Researcher: The target is a DUF1540 domain-containing protein from Clostridia. What site does our 85-residue minibinder face?

Modeller: Mostly loops, offering a leucine side chain, several acidic residues and accessible backbone. All structures and binding effects here are computed, and would need confirming by experiment.

Researcher: The target sequence is: MGNLNCNAASCMHNCDNQCCLNSICVEGSLACQCDETCCSDYEHQKHGSTNMCHIPKDSLTISCQATNCIYNTNKKCDADHVDISGIKAVTENDTVCTTFQARG

The starting binder is: SYPKNFSFMGNEEGTMRVYEKLIKGEDVEKIFLRILEKYSKKYENNPEFQKAYEEFLREFEKAKTHEEKAEAFLKFVEKARAALQ

A model of the two together, with the target as the first chain:
Amino acid sequence: MGNLNCNAASCMHNCDNQCCLNSICVEGSLACQCDETCCSDYEHQKHGSTNMCHIPKDSLTISCQATNCIYNTNKKCDADHVDISGIKAVTENDTVCTTFQARG
Amino acid sequence: SYPKNFSFMGNEEGTMRVYEKLIKGEDVEKIFLRILEKYSKKYENNPEFQKAYEEFLREFEKAKTHEEKAEAFLKFVEKARAALQ
């Protein structure tokens, strides 16, 4: 479990650069660099579904398919802090785990 | 050494990792295509990259075996590297 910062304000789960989900999954099973990862739980906010009033989590479970990341242990992230970037995101493919570090 | 601007395409280890997964028939096609879409957007102003990408999509869609899909990937990597150098 770790702290999460996420600037994908367009995600319906985003609350003040934090996430309201109890857990997320980072996709990146083919990743060799951070741009090849994404948050698979991203959902673009729609006008008719904008009443997300959940309390953001201080920490959450981060599952991760990026086994090439030094922080990945048995498909779970053991980094103390994870940053998800997606300022201009309109799909999950526009998000990135910037904490990703390829094994040397 | 490989250029830092290349993803799994410019990294020999990464290229072979993707190739091996495709030839084994692992369920990674959606993930792989999603990554290529990111690069298509990143290099939208590079016509040689766009040509290689479009040729790849046609060959990949037409491929009937895992081997054919993996070969389409390697052919794409060669053309994409040339387009980005």

Binder Val28 rests against target Leu30, and binder Glu37 grazes target Asn93. How do Val28Met and Glu37Thr together affect affinity?

Modeller: Predicted affinity decreases, so the start remains the parent. The variant has no reliable placement, and neither mutation can be blamed individually.

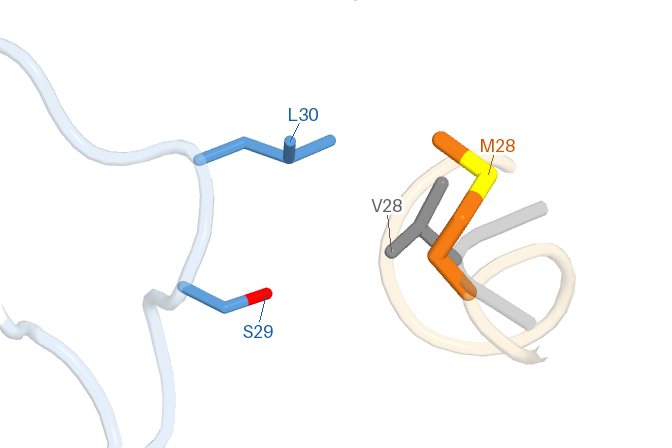
Val28Met is shown by target Ser29 and Leu30, with the old side chain gray, the new one orange and target residues blue. Throughout, dashed lines are the polar contacts of just the one model drawn; the text follows the consensus of the predictions, so the two can differ.

Researcher: Binder Ser7 contacts target Gln33 and hydrogen-bonds to Glu36, while binder Phe32 meets target Leu30. Do Ser7Gly and Phe32Leu cost any binding?

Modeller: No, predicted binding gains greatly, and this becomes the parent. Gly7 only skims the target, Leu32 keeps the Leu30 contact, and binder Phe8 and Ile35 now reach Leu30 too. Smaller residues may allow closer seating, though the credit cannot be divided.

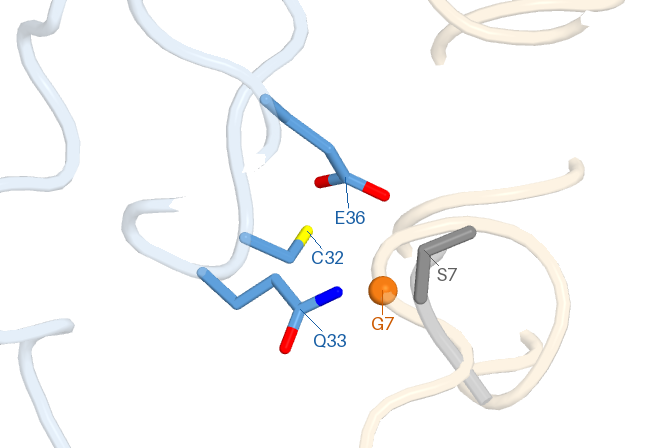
Ser7Gly is shown with target Cys32, Gln33 and Glu36.

Researcher: In the binder's second helix, Arg34 hydrogen-bonds to target Asn93, and Tyr39 to target Gln33 and Glu36. Your verdict on Arg34Lys with Tyr39His: tighter, looser or the same?

Modeller: Looser, as modelled, so the parent stays. Binder Lys34 and Lys42 gain salt bridges to target Glu92 and Asp35 respectively, while His39 keeps Glu36 but loses Gln33. The new charge pairs may not replace the original hydrogen bonding.

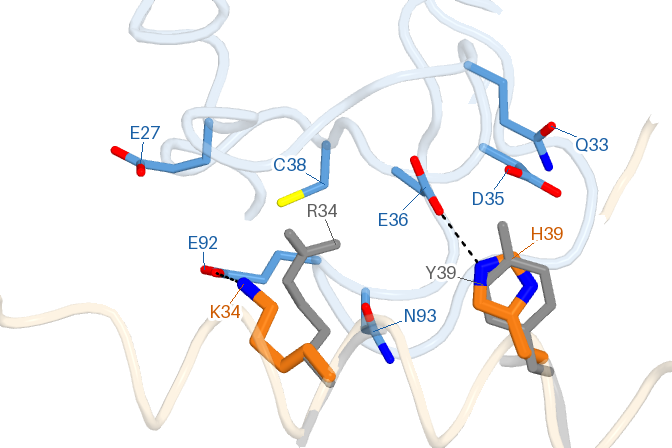
Arg34Lys and Tyr39His appear with target residues including Gln33, Glu36, Glu92 and Asn93.

Researcher: Arg17, in the binder's first helix, brushes target Cys32. After Arg17Ile, does binding go down?

Modeller: No, predicted binding stays about level, and the parent is kept. Ile17 makes no lasting contact, suggesting that the arginine contributes little here.

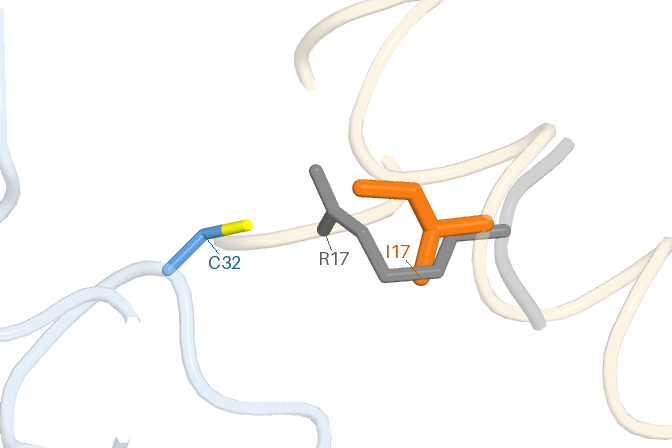
Arg17Ile is shown near target Cys32.

Researcher: Binder Leu32 lies against target Leu30. Is Leu32Gln predicted to strengthen or weaken binding?

Modeller: It is predicted to weaken it greatly, so Leu32 stays. Gln32 hardly reaches Leu30, and binder Ile31 loses target Glu27. A polar amide probably suits this hydrophobic cluster poorly.

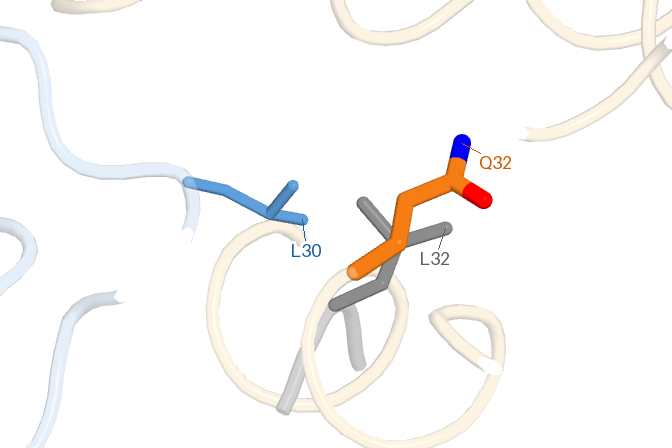
Leu32Gln is shown beside target Leu30.

Researcher: Binder loop residue Phe8 contacts target Leu30, Cys32 and Glu36, with a backbone hydrogen bond to the last. Does Phe8His improve on the parent?

Modeller: No, predicted binding declines sharply, and Phe8 is retained. No dependable bound arrangement emerges. The smaller, more polar ring may be unable to reproduce phenylalanine's packing.

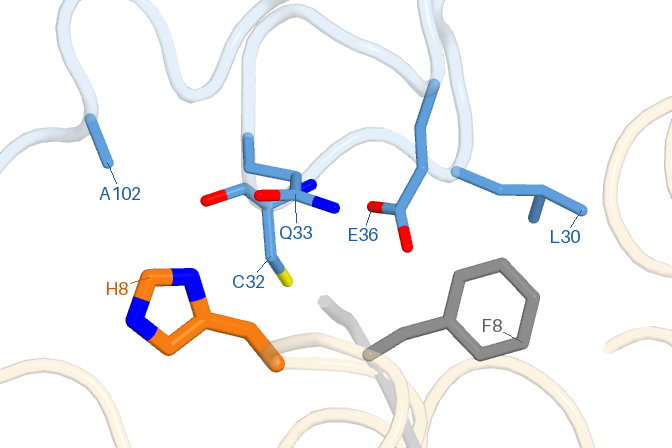
Phe8His is laid onto the parent's pose, with target residues including Leu30, Cys32 and Glu36.

Researcher: Returning to binder Val28, against target Leu30, what does Val28Met alone do to affinity?

Modeller: Nothing discernible in the prediction, so the parent stands. Met28 has no steady contact, and binder Asn5 loses its backbone hydrogen bond to target Gln33. This casts suspicion on Glu37Thr in the earlier pair, although the parent differs.

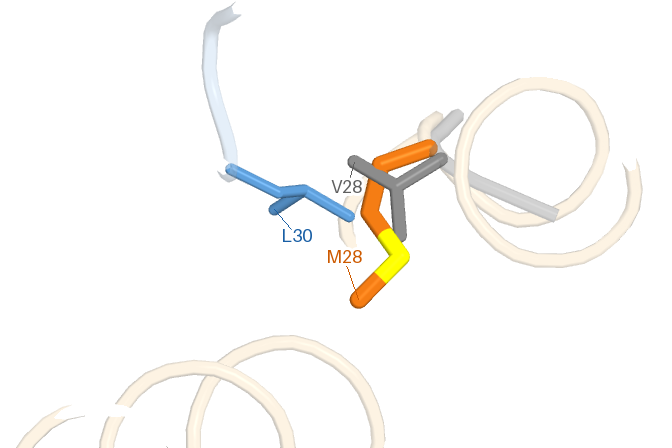
Val28Met is shown with target Leu30.

Researcher: Binder Lys38 hydrogen-bonds to the backbone of target Asp35 and Asn93, and Phe8 sits against target Leu30, Cys32 and Glu36. Does Phe8Tyr with Lys38Asn cost anything?

Modeller: Yes, much predicted binding is lost, and neither is kept. The variant cannot be placed with confidence. Asparagine may be too short, or tyrosine's hydroxyl may fit badly; the pair cannot tell us which.

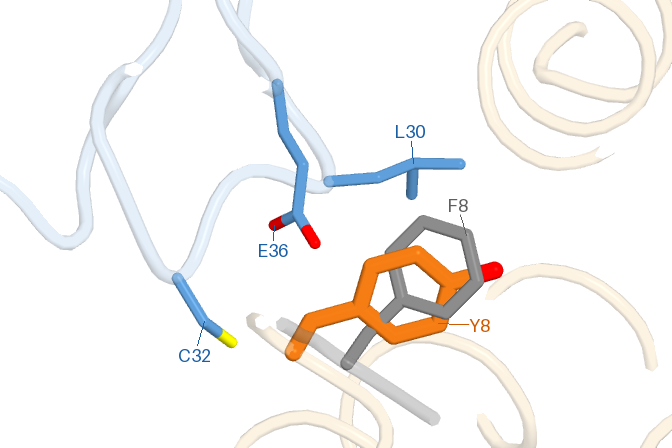
Phe8Tyr is shown with target Leu30, Cys32 and Glu36.

Researcher: Asn11, in a binder loop, has no stable target contact. Is Asn11Leu tighter, looser or the same?

Modeller: Tighter, by prediction, making it the new parent. Leu11 settles against target Cys32, and binder Arg34 gains a hydrogen bond to the backbone of target Glu36, though binder Asn5 loses its bond to Gln33. The added hydrophobic contact plausibly helps.

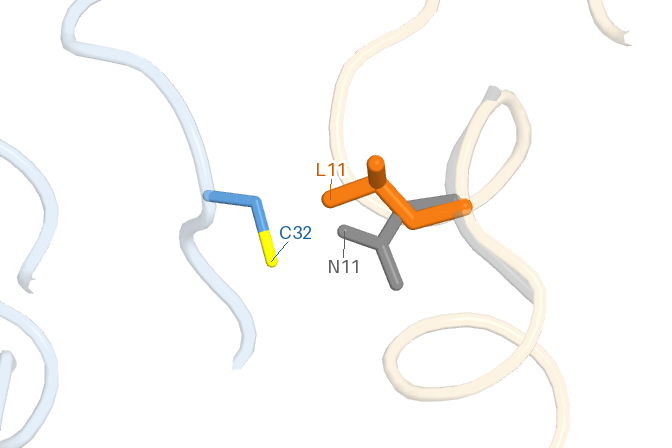
Asn11Leu is shown beside target Cys32.

Researcher: Binder Lys38 now hydrogen-bonds to the backbone of target Asp35, Thr37, Asn93 and Thr95. Does binding fall with Lys38Leu?

Modeller: Yes, computed binding falls steeply, so lysine stays. There is no trustworthy pose, but leucine's side chain cannot donate hydrogen bonds to backbone carbonyls, so an anchor is probably lost.

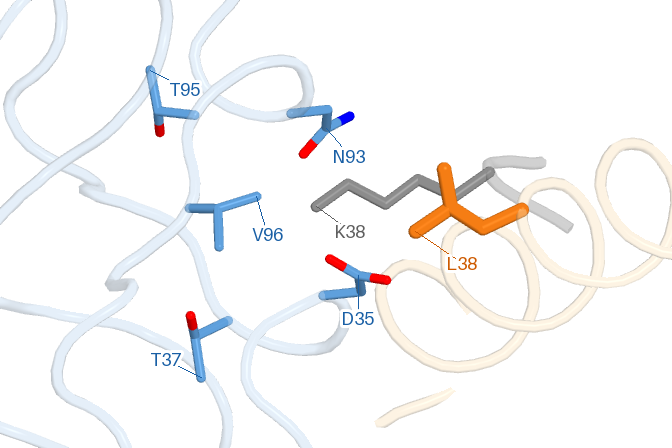
Lys38Leu is shown among target Asp35, Thr37, Asn93, Thr95 and Val96.

Researcher: Binder Val28 and Ile35 both touch target Leu30, and Ile35 also meets Glu36. Should Val28Tyr with Ile35Trp strengthen or weaken binding?

Modeller: The prediction is much weaker binding, leaving the parent unchanged. The bound geometry is uncertain. Large aromatics may crowd Leu30, but either mutation could be responsible.

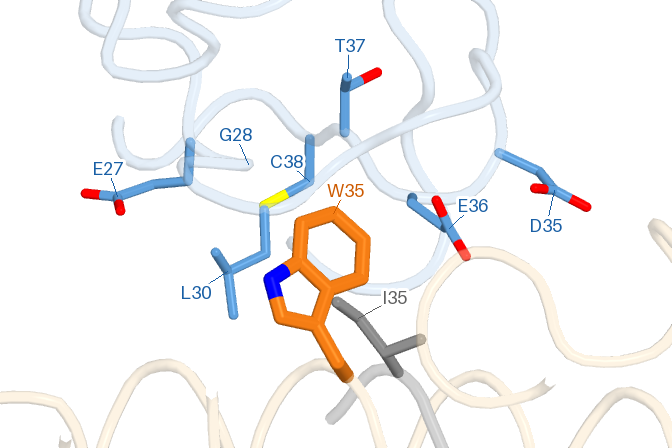
Ile35Trp appears with target residues including Leu30 and Glu36.

Researcher: Binder Gly7 skims target Cys32, Gln33 and Glu36, and binder Ile31 leans on target Glu27 and Leu30. Does Gly7Ser with Ile31Thr improve on the parent?

Modeller: No, modelled binding declines greatly, and both are dropped. Thr31 contacts target Gly28 and Leu30, while Ser7 just grazes Gln33. Binder Leu32 gains contact with Leu30, but Phe8 loses it and Leu11 loses Cys32. Serine may displace the binder loop, though its effect is not isolated.

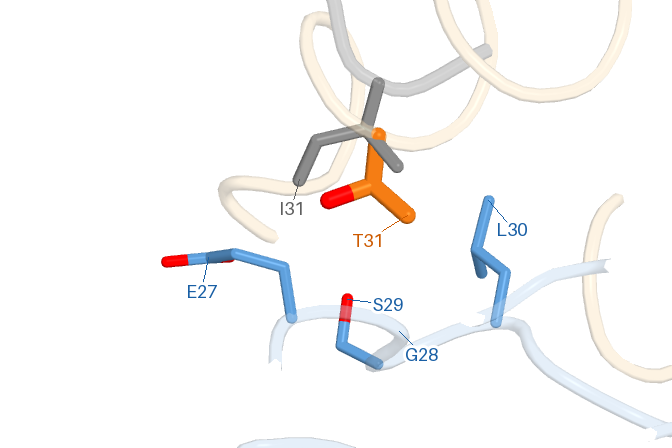
Ile31Thr is shown with target Glu27, Gly28, Ser29 and Leu30.

Researcher: How does Val28Leu, at that same binder contact with target Leu30, affect affinity?

Modeller: Expected affinity decreases, so valine remains. Leu28 still touches Leu30, but binder Lys21 no longer does. Since methionine is tolerated in an earlier parent, leucine's shape may matter more than its size.

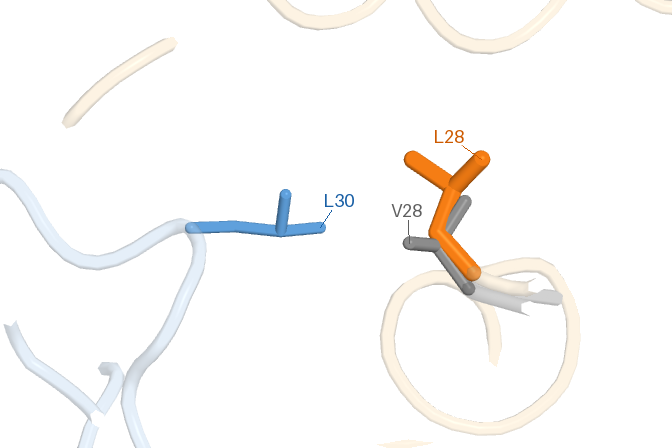
Val28Leu is shown next to target Leu30.

Researcher: Binder loop residue Asn5 now only brushes target Gln33. Does Asn5Leu cost any binding?

Modeller: Yes, a great deal in the prediction, so Asn5 stays. Leu5 has no persistent contact. Binder Arg34 trades its contact with target Cys38 and hydrogen bonds to Glu36 and Asn93 for a salt bridge with Glu92. Local contacts don't explain the loss; asparagine may support the loop's shape.

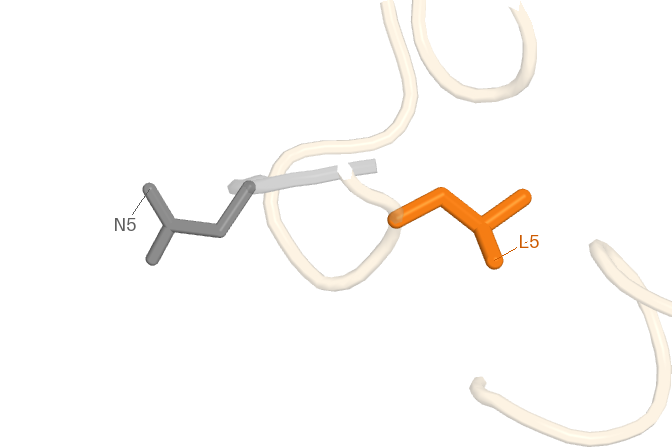
Asn5Leu is shown with the parent laid onto the new pose and no target residue near enough to draw.

Researcher: Binder Leu32 lightly touches target Leu30, and Lys38 bonds to the target backbone at Asp35, Thr37, Asn93 and Thr95. Is Leu32Phe with Lys38Arg tighter, looser or the same?

Modeller: Far looser, as predicted, and the parent holds. No convincing complex emerges. Arginine's broad tip may not fit where lysine's does, or phenylalanine may hinder close seating.

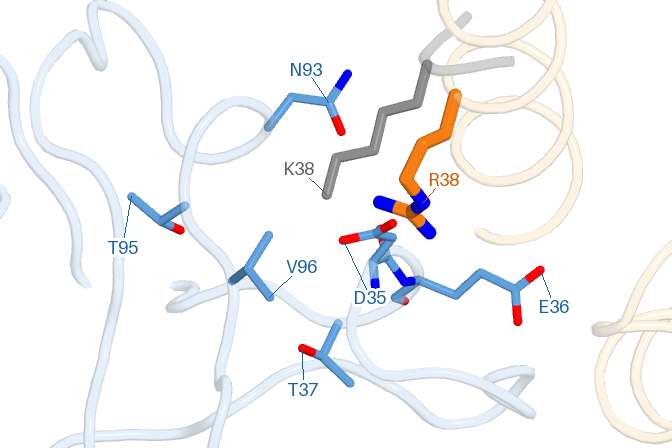
Lys38Arg is laid onto the parent's pose, with target residues including Asp35, Thr37, Asn93 and Thr95.

Researcher: Ile31, in the binder's second helix, rests on target Glu27 and Leu30. Does binding go down after Ile31Asp?

Modeller: No, predicted binding goes up, and this becomes the parent. Asp31 touches target Gly28 and hydrogen-bonds to the Ser29 side chain and the backbone of Ser29 and Leu30. Those bonds probably outweigh repulsion from nearby target Glu27. Binder Gly7, Arg17 and Leu32 gain contacts with target Gln33, Asn68 and Leu30 respectively, while Phe8 loses Leu30 and its bond to Glu36, and Leu11 loses Cys32.

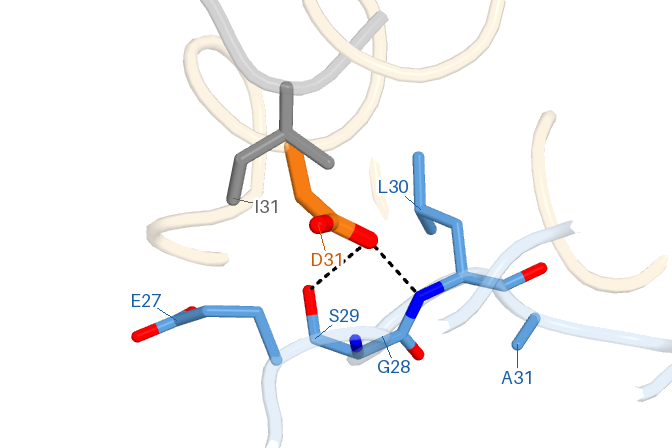
Ile31Asp is shown with target Glu27, Gly28, Ser29, Leu30 and Ala31.

Researcher: Which design ranks best overall?

Modeller: The one carrying Ser7Gly, Asn11Leu, Ile31Asp and Phe32Leu. Its interface is confidently modelled, and its predicted binding is far better than the start's.

Its sequence is: SYPKNFGFMGLEEGTMRVYEKLIKGEDVEKDLLRILEKYSKKYENNPEFQKAYEEFLREFEKAKTHEEKAEAFLKFVEKARAALQ

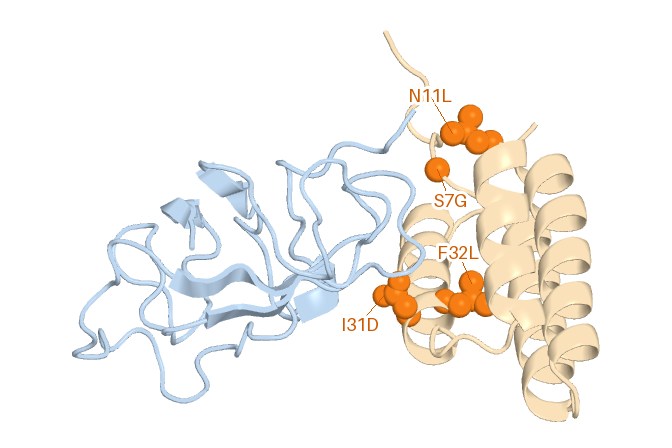
The final complex shows the target in pale blue and the binder in pale orange, with side chains that differ from the start as orange spheres.

Researcher: What does this target want from a binder?

Modeller: The predictions favor side chains that hydrogen-bond to its backbone, especially binder Lys38 and Asp31, supported by Arg34, with Tyr39 bonding to target Glu36. Around target Leu30, they favor modest aliphatic residues: binder Val28, Leu32 and Ile35. In the binder's opening loop they favor Asn5, Gly7, Phe8 and Leu11, although Asn5 and Leu11 lie outside the final interface.

They argue against leucine at binder positions 5, 28 or 38, histidine at 8 and glutamine at 32. Added aromatic bulk around target Leu30 and other replacements for binder Lys38 also look unfavorable, though that evidence comes only from paired mutations.